Antibody mutations at the surface of a Pseudomonas FtsK gamma domain

The binder, an antibody Fv, covered two short helical stretches and the neighbouring loops of an FtsK gamma domain-containing protein from Pseudomonas. All structures and binding outcomes described here came from computational prediction rather than measurement.

Target sequence: MNPESVTHWMPRPADPAKQDPVDPLYREAVAAVVQTQRASVAFLQRFLGIGYNRAARIIEAMERDRIVSGMNRDGARAVLMLEVPHA

Starting Fv: VH: EVQLVESGPALVKPTQTLTLTCSFSGFSVSTSGMEISWIRQPPGKALEWLALILLNPNLQYITYSSSLKTRLTISKDTSKSQVVLTMTNMDPVDTATYYCARVIEENNTDILFVDLWGRGTLVTVSS VL: QPVLTQPPSASGTPGQRVTISCSGSSSNFGDYYISWYQQVPGTAPKLLIYGNNKRPSGVPDRFSGSKSATSASLAISGLQSEDEADYYCAAVDTYPGFAGVFGGGTKLTVL

Numbering runs sequentially along each chain, not by an antibody scheme. Binder residues are marked VH or VL, and unmarked residues belong to the target. Initially, CDR-H2 lay against Ala32, Gln35, Thr36, Arg46 and Phe47, CDR-H3 reached from Arg38 to the loop around Ala76, and CDR-L3 met Ala42 and Gly49. Each trial mutated the parent sequence, the best design so far, which was replaced only when the prediction improved.

1. VL Pro96Ser replaced a CDR-L3 proline that rested against Gly49. The mutation likely left complex formation about the same. The serine made no lasting contact, suggesting that the proline's contact had contributed little.

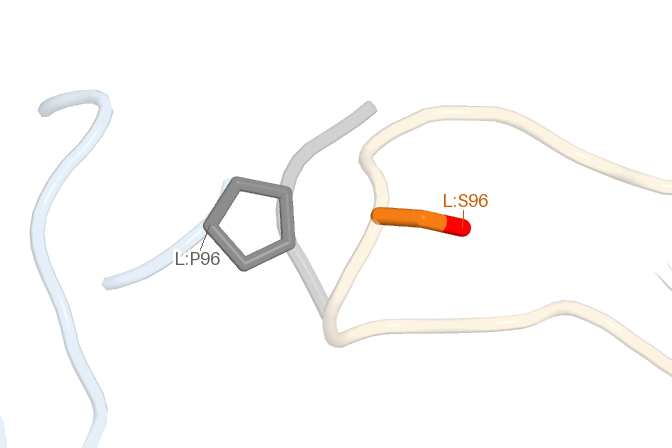
VL Pro96Ser, with no target residue near enough to draw; close-ups show old side chains in gray, new ones in orange and target residues in blue. Dashes in these pictures mark polar contacts in a single prediction; the description keeps to bonds found in a majority of the models.

2. VL Tyr33Phe/Thr94Val/Gly97Arg changed three residues, of which only VL Thr94 had steadily touched the target, at Ala42. The set favorably shifted predicted binding and became the parent sequence. VL Val94 met Ala42 and Arg46, VL Arg97 grazed Arg46, and VL Phe33 made no steady contact. VL Tyr95 settled onto Gly49, Ile50 and Gly51, although a few contacts elsewhere lapsed. Better nonpolar packing by CDR-L3 may have helped, but no single mutation could be credited.

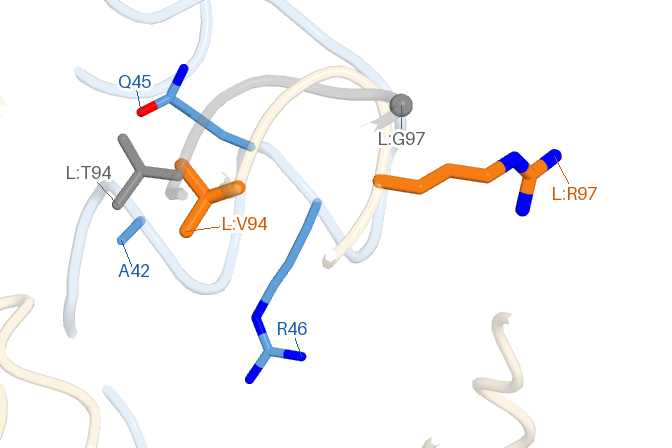
VL Thr94Val/Gly97Arg with Ala42, Gln45 and Arg46.

3. VH Asp110Thr and VL Val94Asp/Phe98Tyr came together. VH Asp110 had hydrogen-bonded to Ser40 and the Val41 and Ala42 backbone, VL Val94 had touched Ala42 and Arg46, and VL Phe98 had lain against Arg46. Predicted binding was far weaker than for the parent sequence. VH Thr110 still touched Ala42 but lost the hydrogen bonds, VL Asp94 only brushed its neighbours, and VL Tyr98 stayed on Arg46. Carboxylates suit the exposed backbone NH groups at the start of a helix, so removing one there was plausibly costly.

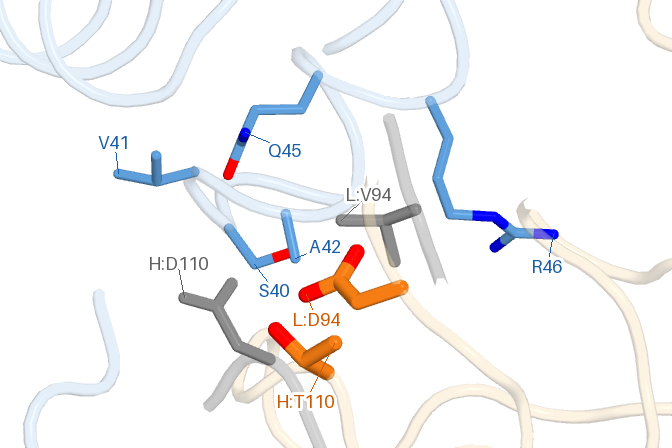
VH Asp110Thr and VL Val94Asp with Ser40, Val41, Ala42, Gln45 and Arg46.

4. VH Leu52Ala shortened a CDR-H2 residue that just reached Arg46. For this variant, the modelled interface bound far worse. The alanine had no steady contact, and contacts were even gained elsewhere, so the interface did not explain the drop. The leucine may have supported the surrounding binder side chains.

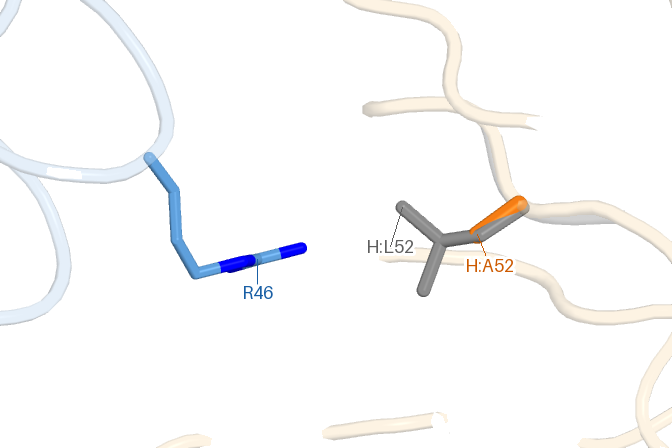
VH Leu52Ala with Arg46.

5. VH Val29Leu and VL Gly100Leu enlarged CDR-H1 and CDR-L3 residues that had no regular target contact. The pair likely favored complex formation and was carried forward. Neither leucine engaged the target, but VH Tyr61 gained a hydrogen bond to the Arg46 backbone. Any benefit was probably indirect, perhaps through firmer loops, and could not be assigned to either mutation.

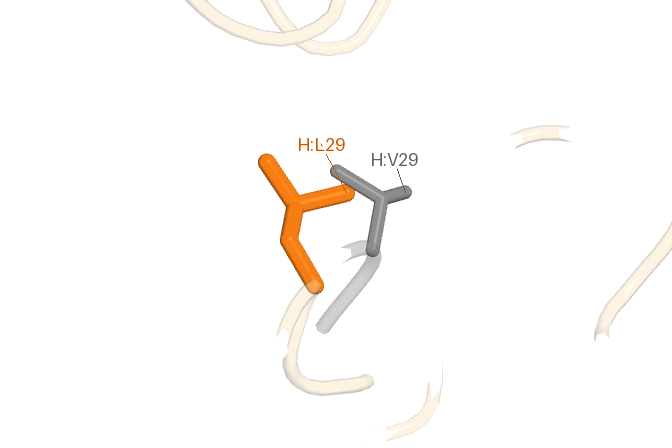
VH Val29Leu, with no target residue close enough to draw.

6. VH Leu54Phe/Thr109Ile altered residues that sat against Thr36 and Ala76, respectively. Placed in the parent sequence, they unfavorably shifted predicted binding. VH Ile109 stayed on Ala76, whereas VH Phe54 met Phe43 and Arg46 instead of Thr36. Both VH Asn56 and VH Leu59 lost Gln35, so the larger ring may have nudged CDR-H2 out of place, though it was not tested alone.

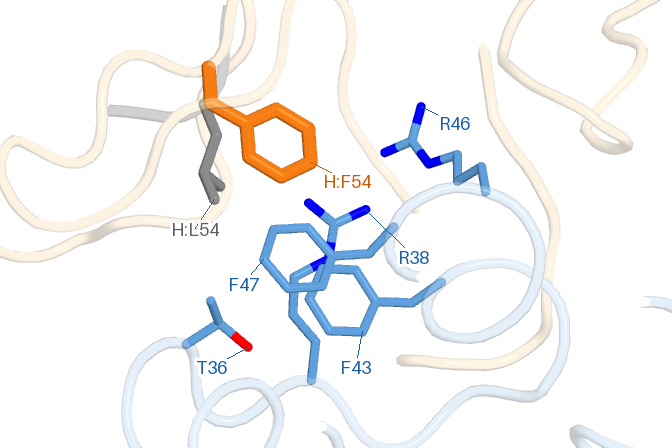
VH Leu54Phe with Thr36, Arg38, Phe43, Arg46 and Phe47.

7. VH Asn58Leu/Tyr61Arg replaced an asparagine that grazed Gln35 and a tyrosine that lay against Arg46 and Phe47 while hydrogen-bonding to the Arg46 backbone. With both in place, computed binding was far weaker. VH Leu58 leaned on Gln35, and VH Arg61 still touched Phe47 and bonded to the Arg46 and Phe47 backbone. Positive charge beside Arg46 may have outweighed those bonds, or losing the asparagine may have strained the loop.

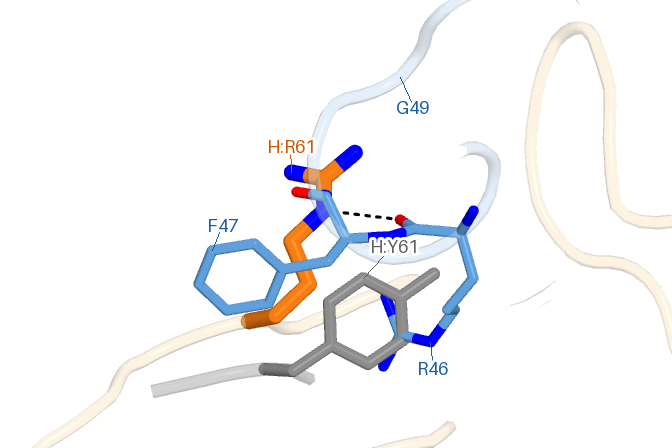
VH Tyr61Arg with Arg46, Phe47 and Gly49.

8. VH Asn108Trp and VL Tyr95Phe were combined. The asparagine had touched Arg38 and Ala39 and hydrogen-bonded to the Ala39 and Arg77 backbone, while the tyrosine had covered Gly49 to Gly51. The resulting interface was predicted to bind worse. VL Phe95 kept its contacts and added Gln45. VH Trp108 met Arg38 and Ser40 but traded both backbone bonds for one to Gln37, and VH Asp110 lost its bond to Val41. The bulky indole was the likelier cause, since it could not bridge two loops as the small amide had.

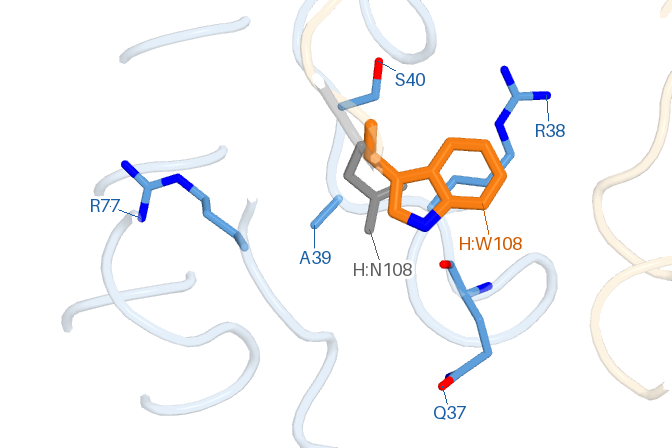
VH Asn108Trp with Gln37, Arg38, Ala39, Ser40 and Arg77.

9. VH Tyr61Asp changed only the tyrosine beside Arg46 and Phe47. It likely left complex formation essentially unaffected. The aspartate formed a salt bridge with Arg46 and still touched Phe47, so charge pairing apparently made up for the ring and its backbone bond. This fitted the idea that positive charge had hurt in trial 7.

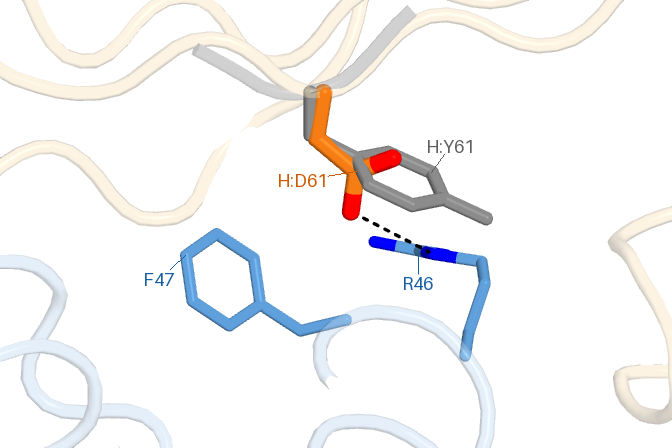
VH Tyr61Asp with Arg46 and Phe47.

10. VH Asn58Pro and VL Pro96Val replaced peripheral residues, the first grazing Gln35 and the second Gln45, Arg46 and Gly49. They shifted predicted binding sharply for the worse. Neither new residue held a contact, hydrogen bonds from VH Gly33 to Arg38 and from VH Tyr61 to Arg46 vanished, and VL Val94 left Ala42. Because VL Pro96 had earlier tolerated serine, a proline distorting CDR-H2 seemed the more probable cause.

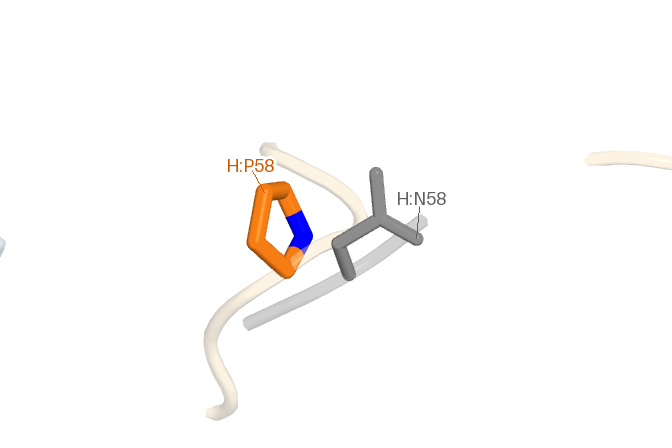
VH Asn58Pro, with no target residue within drawing range.

11. VH Thr109Ala trimmed the CDR-H3 residue resting on Ala76. Expected binding was about the same as for the parent sequence. The alanine only skimmed Asp74 and Ala76, and VH Tyr61 lost its backbone bond to Arg46, suggesting that neither original contact was essential.

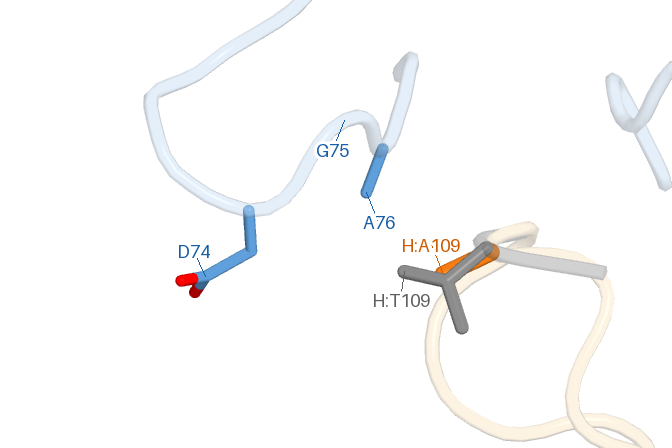
VH Thr109Ala with Asp74, Gly75 and Ala76.

12. VH Leu112Asp replaced a CDR-H3 leucine that loosely touched Arg38, Ala42 and Arg46. The modelled interface bound better, and this variant became the parent sequence. The aspartate formed salt bridges with both arginines, and VH Glu105 added packing against Arg38. A carboxylate presumably satisfied the two positive charges as a hydrocarbon side chain could not.

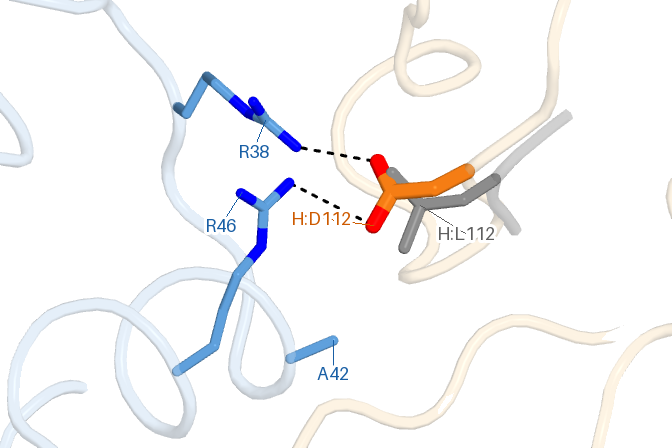
VH Leu112Asp with Arg38, Ala42 and Arg46.

13. VL Phe98Tyr added a hydroxyl to the CDR-L3 ring lying against Arg46. The mutation likely made little difference to complex formation. Tyrosine kept the same contact, which suggested that either ring would serve and that the other two mutations had caused the loss in trial 3.

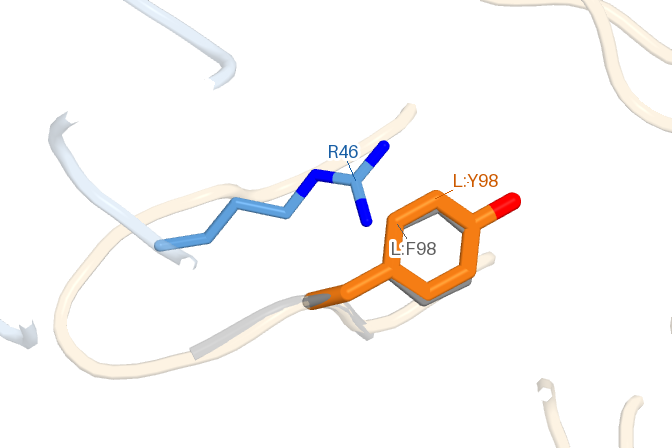
VL Phe98Tyr with Arg46.

14. VL Phe98Lys exchanged that same ring beside Arg46 for a flexible, charged side chain. Placed in the parent sequence, it made predicted binding far worse. No reliable pose emerged, so new contacts could not be read. Aromatic rings pack well against arginine, whereas lysine would be expected to repel it.

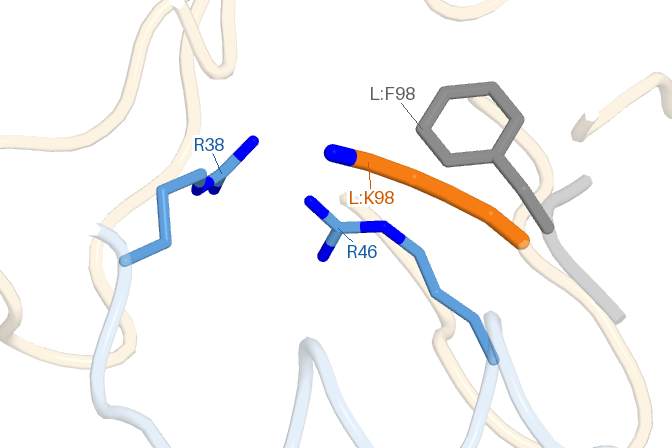
VL Phe98Lys with Arg38 and Arg46.

15. VH Leu52Phe/Leu54Ser and VL Arg97Asp came together. VH Leu54 had rested on Thr36, and the other two had grazed Arg46. Computed binding was far weaker than for the parent sequence. None of the new residues made steady contact, VH Asn56 lost its bond to Gln35, and VH Tyr61 left the Arg46 backbone for Arg38 and Phe43. With trials 4 and 6, this hinted that CDR-H2 depended on the shape of its leucines, although the VL mutation could also have contributed.

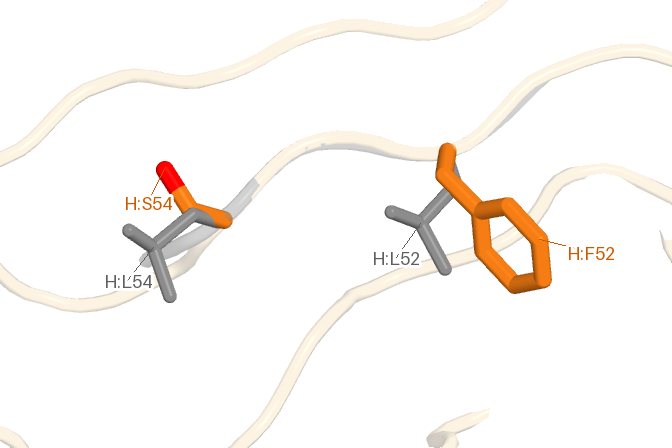
VH Leu52Phe/Leu54Ser, with no target residue near enough to show.

16. VH Asn107Ala shortened a CDR-H3 residue in glancing contact with Ala76. For this variant, the interface was predicted to bind much as before. The alanine brushed Ala76 and Arg77, so the amide apparently added little at this edge.

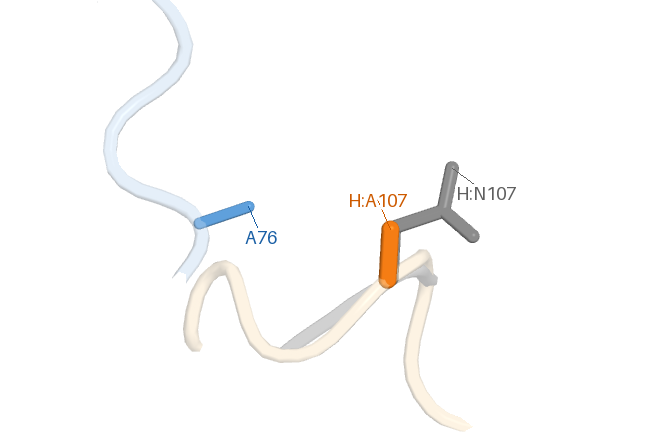
VH Asn107Ala with Ala76.

The best design came from trial 12 and carried VH Val29Leu/Leu112Asp and VL Tyr33Phe/Thr94Val/Gly97Arg/Gly100Leu. It was predicted to bind far better than the starting Fv, with a confidently modelled interface.

Final Fv: VH: EVQLVESGPALVKPTQTLTLTCSFSGFSLSTSGMEISWIRQPPGKALEWLALILLNPNLQYITYSSSLKTRLTISKDTSKSQVVLTMTNMDPVDTATYYCARVIEENNTDIDFVDLWGRGTLVTVSS VL: QPVLTQPPSASGTPGQRVTISCSGSSSNFGDYFISWYQQVPGTAPKLLIYGNNKRPSGVPDRFSGSKSATSASLAISGLQSEDEADYYCAAVDVYPRFALVFGGGTKLTVL

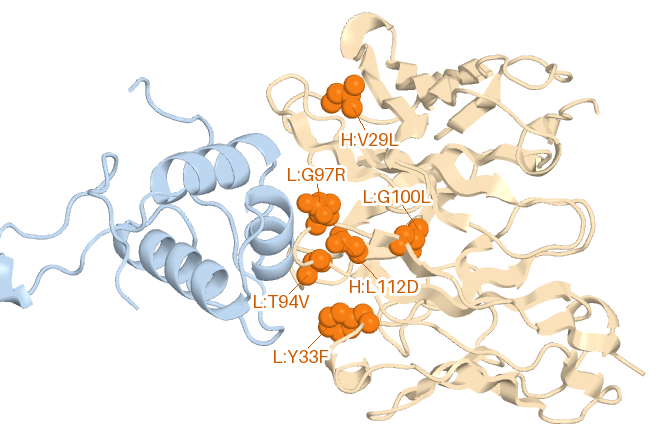
The whole final complex, with the target pale blue, the binder pale orange and side chains that differ from the start as orange spheres.

The predictions favored a binder organized around Arg38 and Arg46. Carboxylates at VH Glu35 and VH Asp112 paired with both, VH Glu105 paired with Arg38, and an aromatic ring at VL position 98 lay against Arg46. VH position 61 accepted tyrosine or aspartate. Small polar side chains, VH Asn108 and VH Asp110, suited the exposed backbone of Ala39, Val41, Ala42 and Arg77.

Around this core, the favored design placed VH Leu54 on Thr36, VH Leu59 on Ala32, Gln35 and Phe47, VL Val94 on Ala42, and VL Tyr95 on Gly49 to Gly51. VH positions 107 and 109 and VL position 96 each tolerated a small replacement. The predictions argued most directly against shrinking VH Leu52 or putting lysine at VL position 98. Less certainly, because the mutations came in groups, they disfavored arginine at VH position 61, bulk at VH positions 54 and 108, proline at VH position 58, and loss of the VH Asp110 carboxylate.